# Minibinder substitutions against a Tsukamurella helix-turn-helix protein

The target was a sigma factor-like helix-turn-helix DNA-binding protein from Tsukamurella, possibly a single domain of it.

Target sequence: MLCPDPSEPSHARAAVDRLPRELRTVLLLRIVAGLSVTRCAEVLRLTEEEVRWHQHRALDRLRANFSDR

Starting binder, 86 residues: MSRKERSKKYMKAFKEAFKEIEKKLKDPKDRETLEEMEDTFWFAFLYTGYDYVKGVENFLSYAKKNSPKLYNLIKKEFDKLLKELQ

A model of the two together, with the target as the first chain:
Amino acid sequence: MLCPDPSEPSHARAAVDRLPRELRTVLLLRIVAGLSVTRCAEVLRLTEEEVRWHQHRALDRLRANFSDR
Amino acid sequence: MSRKERSKKYMKAFKEAFKEIEKKLKDPKDRETLEEMEDTFWFAFLYTGYDYVKGVENFLSYAKKNSPKLYNLIKKEFDKLLKELQ
């Protein structure tokens, strides 16, 4: 059945793909791949604080796309 | 009911679950962590599309690893909610 809902998963992926690479990578490593903040910081050569900030900012951008569309 | 309307219904239910969890937290630091957990839930939930089972599984795995204290409370409220939505 064609409905708006099949396009919503692709909208979520498109929104993730449009994030700056640094933000997107942190999100995917932390939440999908399940890396700790420490491991993620090591892989990306960031501080743990920078990893947390990137994750926070990435989620903020995505929340605007999913909250009322 | 459309799939979009069902998704809005489930999203409302999970928002209420997070509010109930917040009411049980007294430490401002725990409440701040819960806010991050809620944002993380929405990403995990939506990233898997409308596969709510997979999204919840990914989120609970994240919560267990990153905040075991909050995980116990979150799992309790989520189990209650999912039972009611069946």

The site centred on a hydrophobic patch formed by the target's helical residues V16, L27, L28, I31 and V32, with R30, Q55, L59 and R63 nearby and P9 in the N-terminal loop. The binder met it mainly with its second and third helices.

All structures and binding effects here were computed, not measured. Each round was compared with the parent, the best design up to that point.

## Round 1: E36→Q and A44→E

In the binder's second helix, E36 had no stable contact and A44 grazed target I31. The predicted takeaway for the pair was that binding deteriorated, so the parent stayed. No reliable complex emerged. A charge beside hydrophobic I31 may have been costly, but the two effects could not be separated.

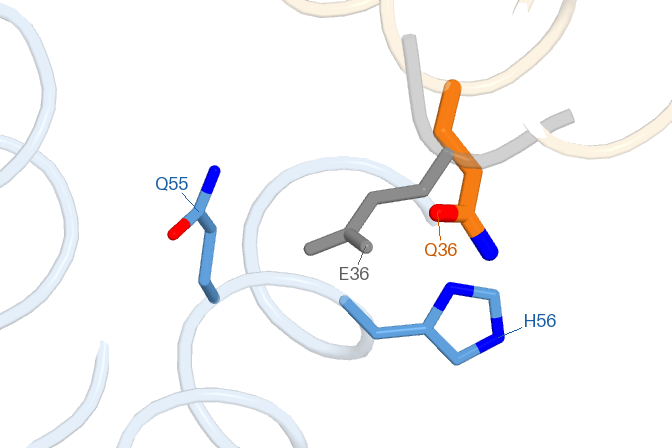
E36→Q near target Q55 and H56, with the old side chain gray, the new one orange and target residues blue. Only one of the repeated predictions is pictured each time, with dashes for its possible hydrogen bonds; only those that persist from model to model count as bonds in the text.

## Round 2: K65→R

Binder K65, in the third helix, just brushed target G34. Against the parent, the K65→R variant was predicted to bind tighter, and it became the new parent. R65 packed against G34 and hydrogen-bonded to the backbone of target R30. Arginine's broad guanidinium group suits backbone carbonyls, which probably outweighed sitting near R30's positive charge.

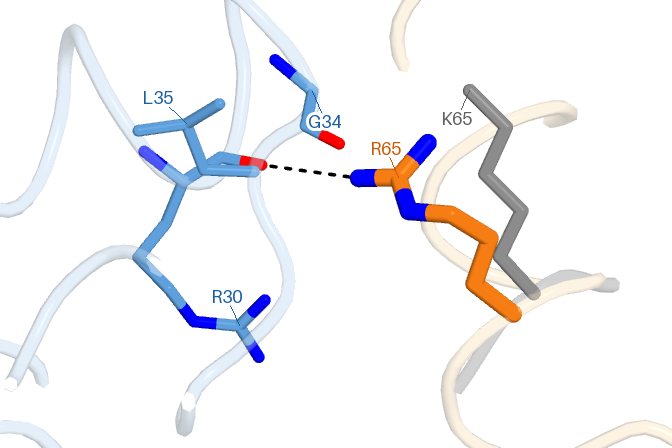
K65→R beside target R30, G34 and L35.

## Round 3: W42→M

Binder W42, in the second helix, had no persistent contact with the target. After W42→M, the modelled binder held on far more loosely than the parent, which was kept. The variant could not be placed with confidence, and the contacts did not explain why.

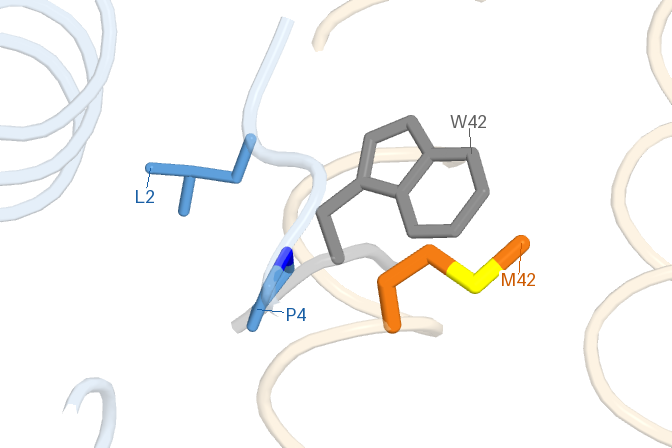
W42→M near target L2 and P4.

## Round 4: E38→D, L46→D and Y50→K

In the second helix, binder E38 had no lasting contact and L46 lay against target F66. Binder Y50, in the following loop, rested on target P9. The model gave severely impaired binding for this trio, and it was dropped. No dependable binding mode remained. Putting charges at two nonpolar contacts was a plausible cause, though no substitution was isolated.

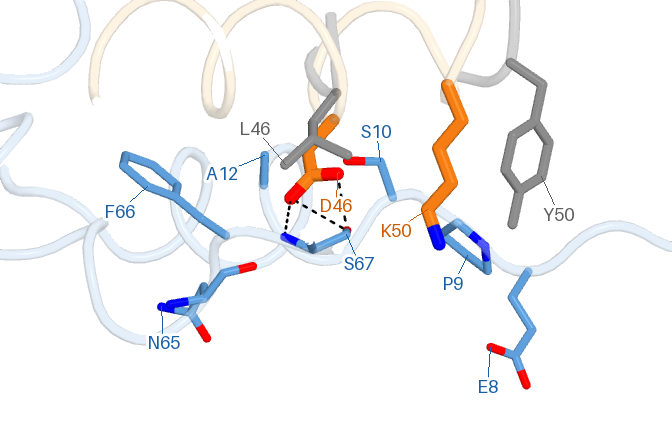
L46→D and Y50→K with target residues including E8, P9, A12 and F66.

## Round 5: Y50→M and R65→Y

Binder Y50 sat on target P9, while R65 bonded to the target's R30 backbone and leaned on G34. With both replaced, the binder was predicted to bind much more loosely, so the parent stood. Its placement became uncertain. Losing the ring against proline, the guanidinium against the backbone, or both could have been responsible.

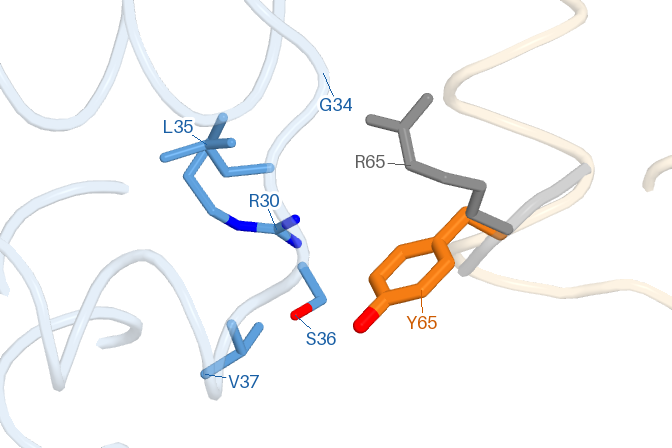
R65→Y, laid onto the earlier design's pose, near target R30, G34, L35, S36 and V37.

## Round 6: Y47→I

Binder Y47, in the second helix, covered target R13, V16, L28 and V32 and shared a backbone hydrogen bond with R13. The takeaway for Y47→I was a sharp fall in predicted binding, and tyrosine stayed. The model found no convincing complex. This parent may have depended on the ring's reach across the patch, which the shorter isoleucine could not match.

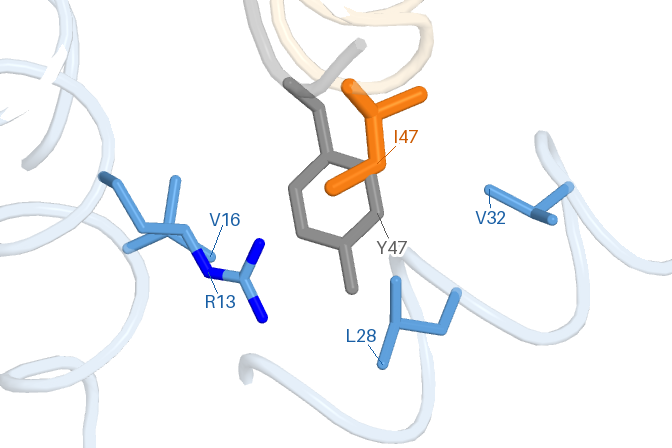
Y47→I among target R13, V16, L28 and V32.

## Round 7: L46→G

Binder L46 packed against target F66. Set beside the parent, the L46→G variant was expected to bind more weakly and was not kept. It had no well-defined position on the target. Glycine removes the side chain and tends to loosen helices, and this parent apparently had nothing to compensate.

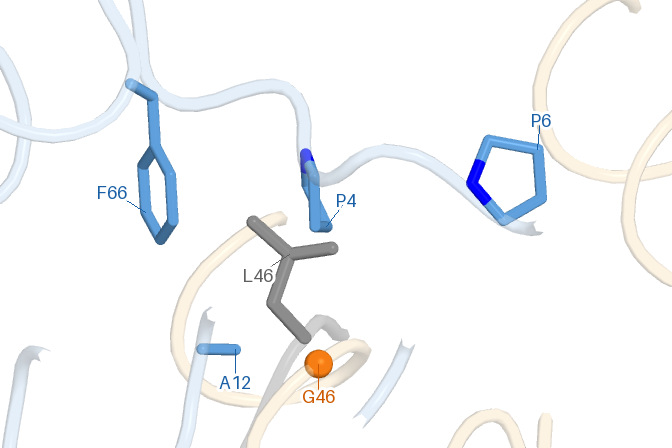
L46→G near target P4, P6, A12 and F66.

## Round 8: E36→L, F43→M and A44→L

Binder E36 now grazed target Q55 and L59, and A44 grazed I31. Binder F43 nestled among target V16, L27, I31, V32 and L62. After these substitutions, the predicted hold was far looser, and the parent remained. No trustworthy arrangement was found. Methionine might have filled the patch less well than phenylalanine, but this round could not assign blame.

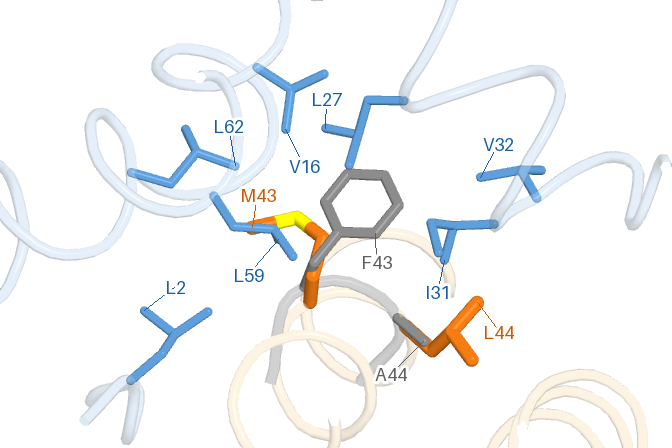
F43→M and A44→L with target residues including V16, L27, I31, V32 and L62.

## Round 9: A44→L

Binder A44 made only glancing contact with target I31. The model showed essentially unaltered binding for A44→L, so alanine stayed.

L44 packed on I31 and the binder shifted. Its R3 gained a salt bridge to target D5, and F43 reached target F66. However, binder Y47 lost its R13 hydrogen bond and V16 contact, and R65 lost its bond to R30. The gains and losses seemingly cancelled.

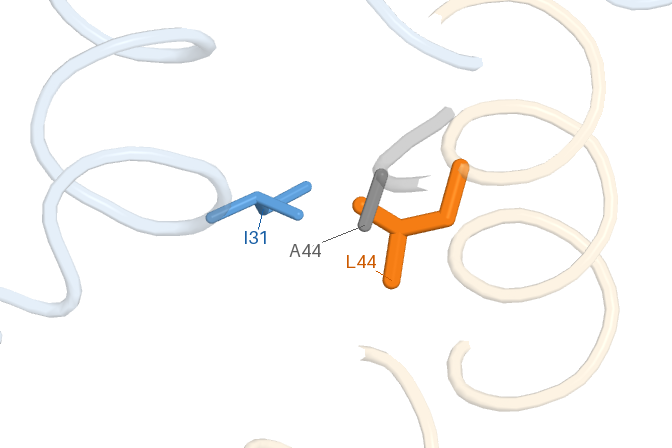
A44→L beside target I31.

## Round 10: E36→L

Binder E36 lightly touched target Q55 and L59. With E36→L alone, the binder was predicted to bind far more loosely, and the parent was retained. The complex could not be modelled reliably. Such faint contacts did not explain the loss, but this substitution could have sufficed for the result of round 8.

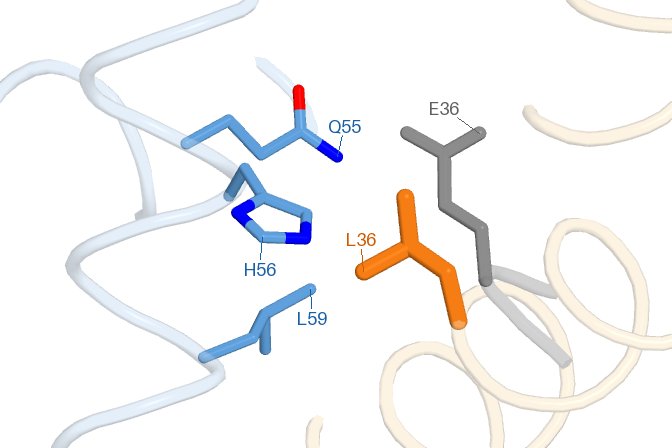
E36→L near target Q55, H56 and L59.

## Round 11: E38→V, D39→E and R65→H

Binder E38 had no regular partner. D39, also in the second helix, packed on target L59 near the like-charged D60, and R65 engaged target R30 and G34. The computed takeaway was that binding deteriorated greatly, so none was adopted. No clear binding mode appeared. Histidine may have been too short for arginine's backbone bond, though the other substitutions could also have contributed.

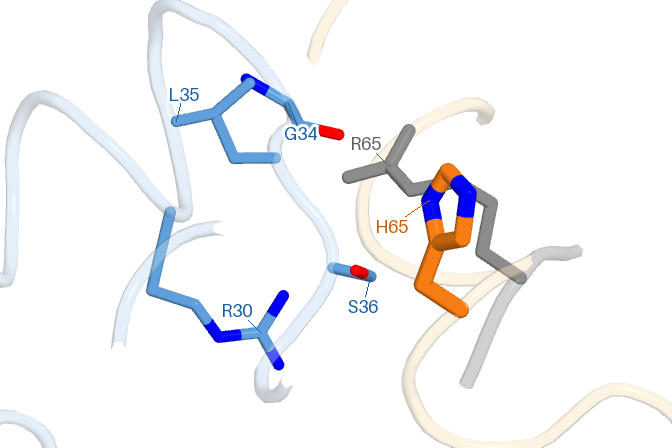
R65→H beside target R30, G34, L35 and S36.

## Round 12: L46→G, N58→I and N66→E

Binder L46 rested on target F66. In the third helix, binder N58 skimmed target I31 and V32, and N66 hydrogen-bonded to target R30. Versus the parent, this variant was predicted to bind tighter, and all three substitutions were carried forward.

I58 packed on I31 and V32, E66 formed a salt bridge with R30, and G46 just brushed target A12, R13 and V16. The binder moved, bringing W42 onto target P6 and S7 and easing D39 away from target D60, while F43 lost V32 and Y47 lost its R13 bond. Better matching of hydrophobic and charged surfaces probably helped. Glycine, unfavorable alone, was either offset or suited to the new position.

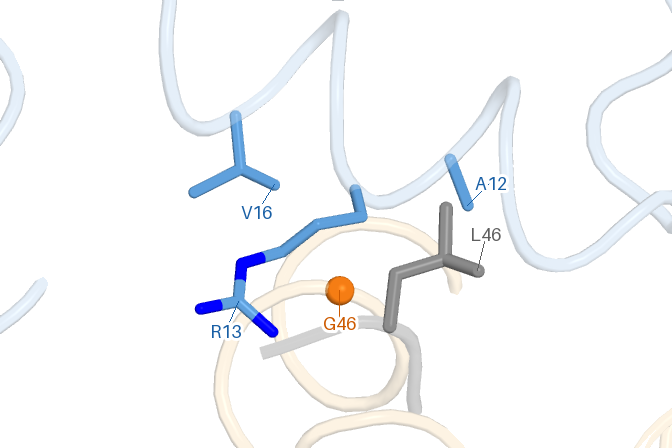
L46→G, with the old binder laid onto the new pose, near target A12, R13 and V16.

## Round 13: S7→I and T40→V

Binder S7, in the first helix, grazed target P9, and T40, in the second, packed on target I31. After both substitutions, the modelled binder held on more tightly and became the parent.

I7 packed on target P6, and V40 kept the I31 contact with a methyl in place of a hydroxyl. As the binder shifted, W42 gained target M1, F43 regained V32 and Y47 packed on R13. Binder K8 and E35 lost salt bridges to target E8 and R63, and M11 left target S7. Added nonpolar packing likely outweighed these losses, though neither substitution was tested alone.

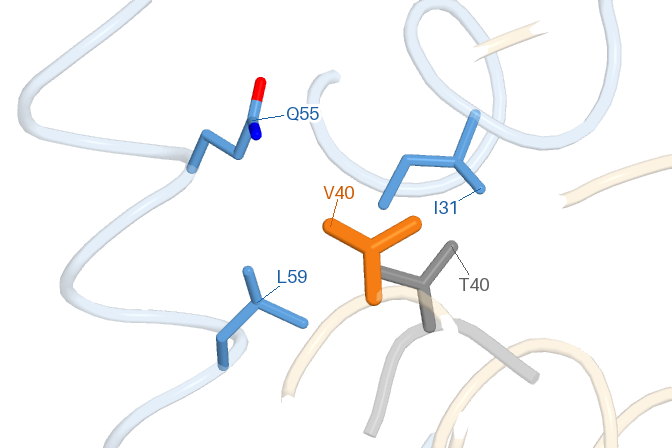
T40→V near target I31, Q55 and L59.

## Round 14: W42→M, Y47→I and Q86→N

Binder W42 now lay on target M1 and L2. Y47 packed on target R13, L28 and V32, with a backbone bond to R13, and the C-terminal Q86 had no stable contact. Modelled binding was about unchanged, so the parent stayed.

M42 packed on target F66, I47 kept only the backbone bond, and N86 remained free. In a shifted arrangement, binder E36 and V40 gained target L59, while Y50 lost target P4 and its bond to the D5 backbone. The remodelled interface apparently tolerated two substitutions that had each been very costly earlier.

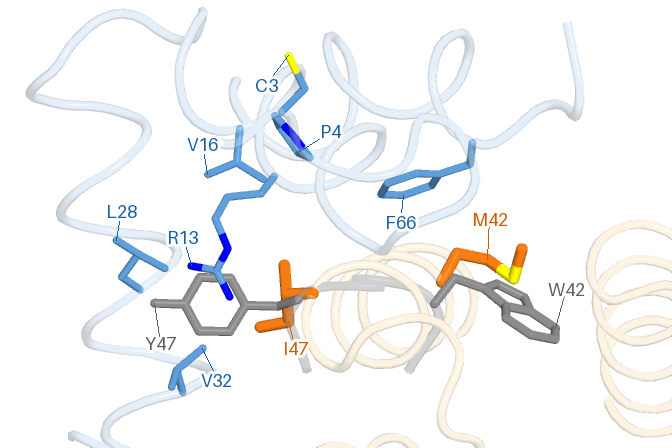
Y47→I and W42→M with target residues including R13, V16, L28, V32 and F66.

## Round 15: W42→M, Y47→I and E77→H

Binder W42 and Y47 began with the same contacts, and E77, in the fourth helix, had no consistent partner. This variant was predicted to bind much like the parent and was not adopted.

M42 again met target F66, I47 only skimmed target A12, R13 and V16, and H77 stayed unengaged. Binder Y50 traded target P4 and D5 for S7, and binder R3 bonded to the S7 backbone. These new loop contacts may have offset the losses.

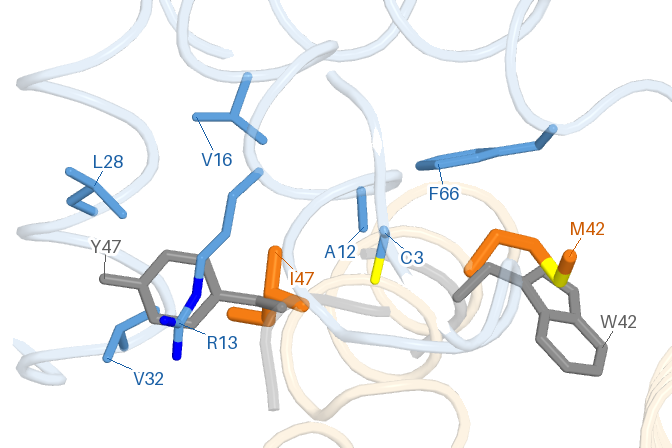
Y47→I and W42→M with target residues including A12, R13, V16 and F66.

## Round 16: W42→M

Binder W42 packed on target M1 and L2. For W42→M alone, the takeaway was that predicted binding held steady, and tryptophan stayed.

M42 packed on target F66. Binder I7 and Y50 gained target S7, and Y50 exchanged its P4 and D5 contacts for a bond to the P6 backbone. Binder R65 lost a bond to the target's G34 backbone. The contrast with round 3 suggested that this position's needs depended on the surrounding interface.

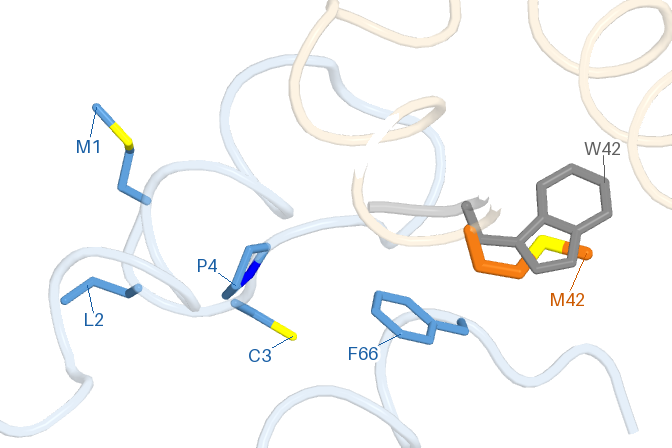
W42→M near target M1, L2, C3, P4 and F66.

## The final design

The best design came from round 13 and carried S7→I, T40→V, L46→G, N58→I, K65→R and N66→E. It was predicted to bind far better than the start, with a confidently modelled interface.

Final sequence: MSRKERIKKYMKAFKEAFKEIEKKLKDPKDRETLEEMEDVFWFAFGYTGYDYVKGVEIFLSYAKRESPKLYNLIKKEFDKLLKELQ

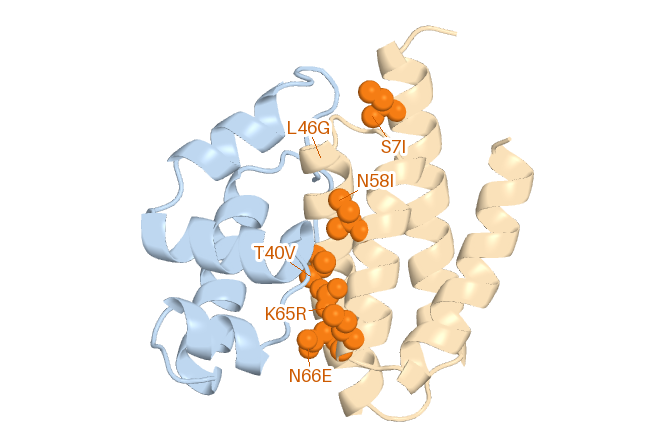
The final complex, with the target pale blue, the binder pale orange and side chains that differ from the start as orange spheres.

## What the target wanted

The predictions favored nonpolar cover for the target's patch around I31 and V32, supplied by binder V40, F43, Y47, I58 and Y62. The target's N-terminal loop took further packing from binder I7, M11, W42 and Y50.

At the polar rim, they favored arginine at binder position 65, bonding to the target's R30 and G34 backbones; this was the only gain traced to a single substitution. Acidic residues faced the target's arginines, with binder E66 pairing with R30 and R52, and D39 with R63.

The predictions argued against leucine at binder position 36 and, less directly, against replacing R65 or adding charges at positions 44, 46 and 50. Smaller side chains at 42, 46 and 47 hurt the early parent but were accommodated later, so each needed judging within its own interface.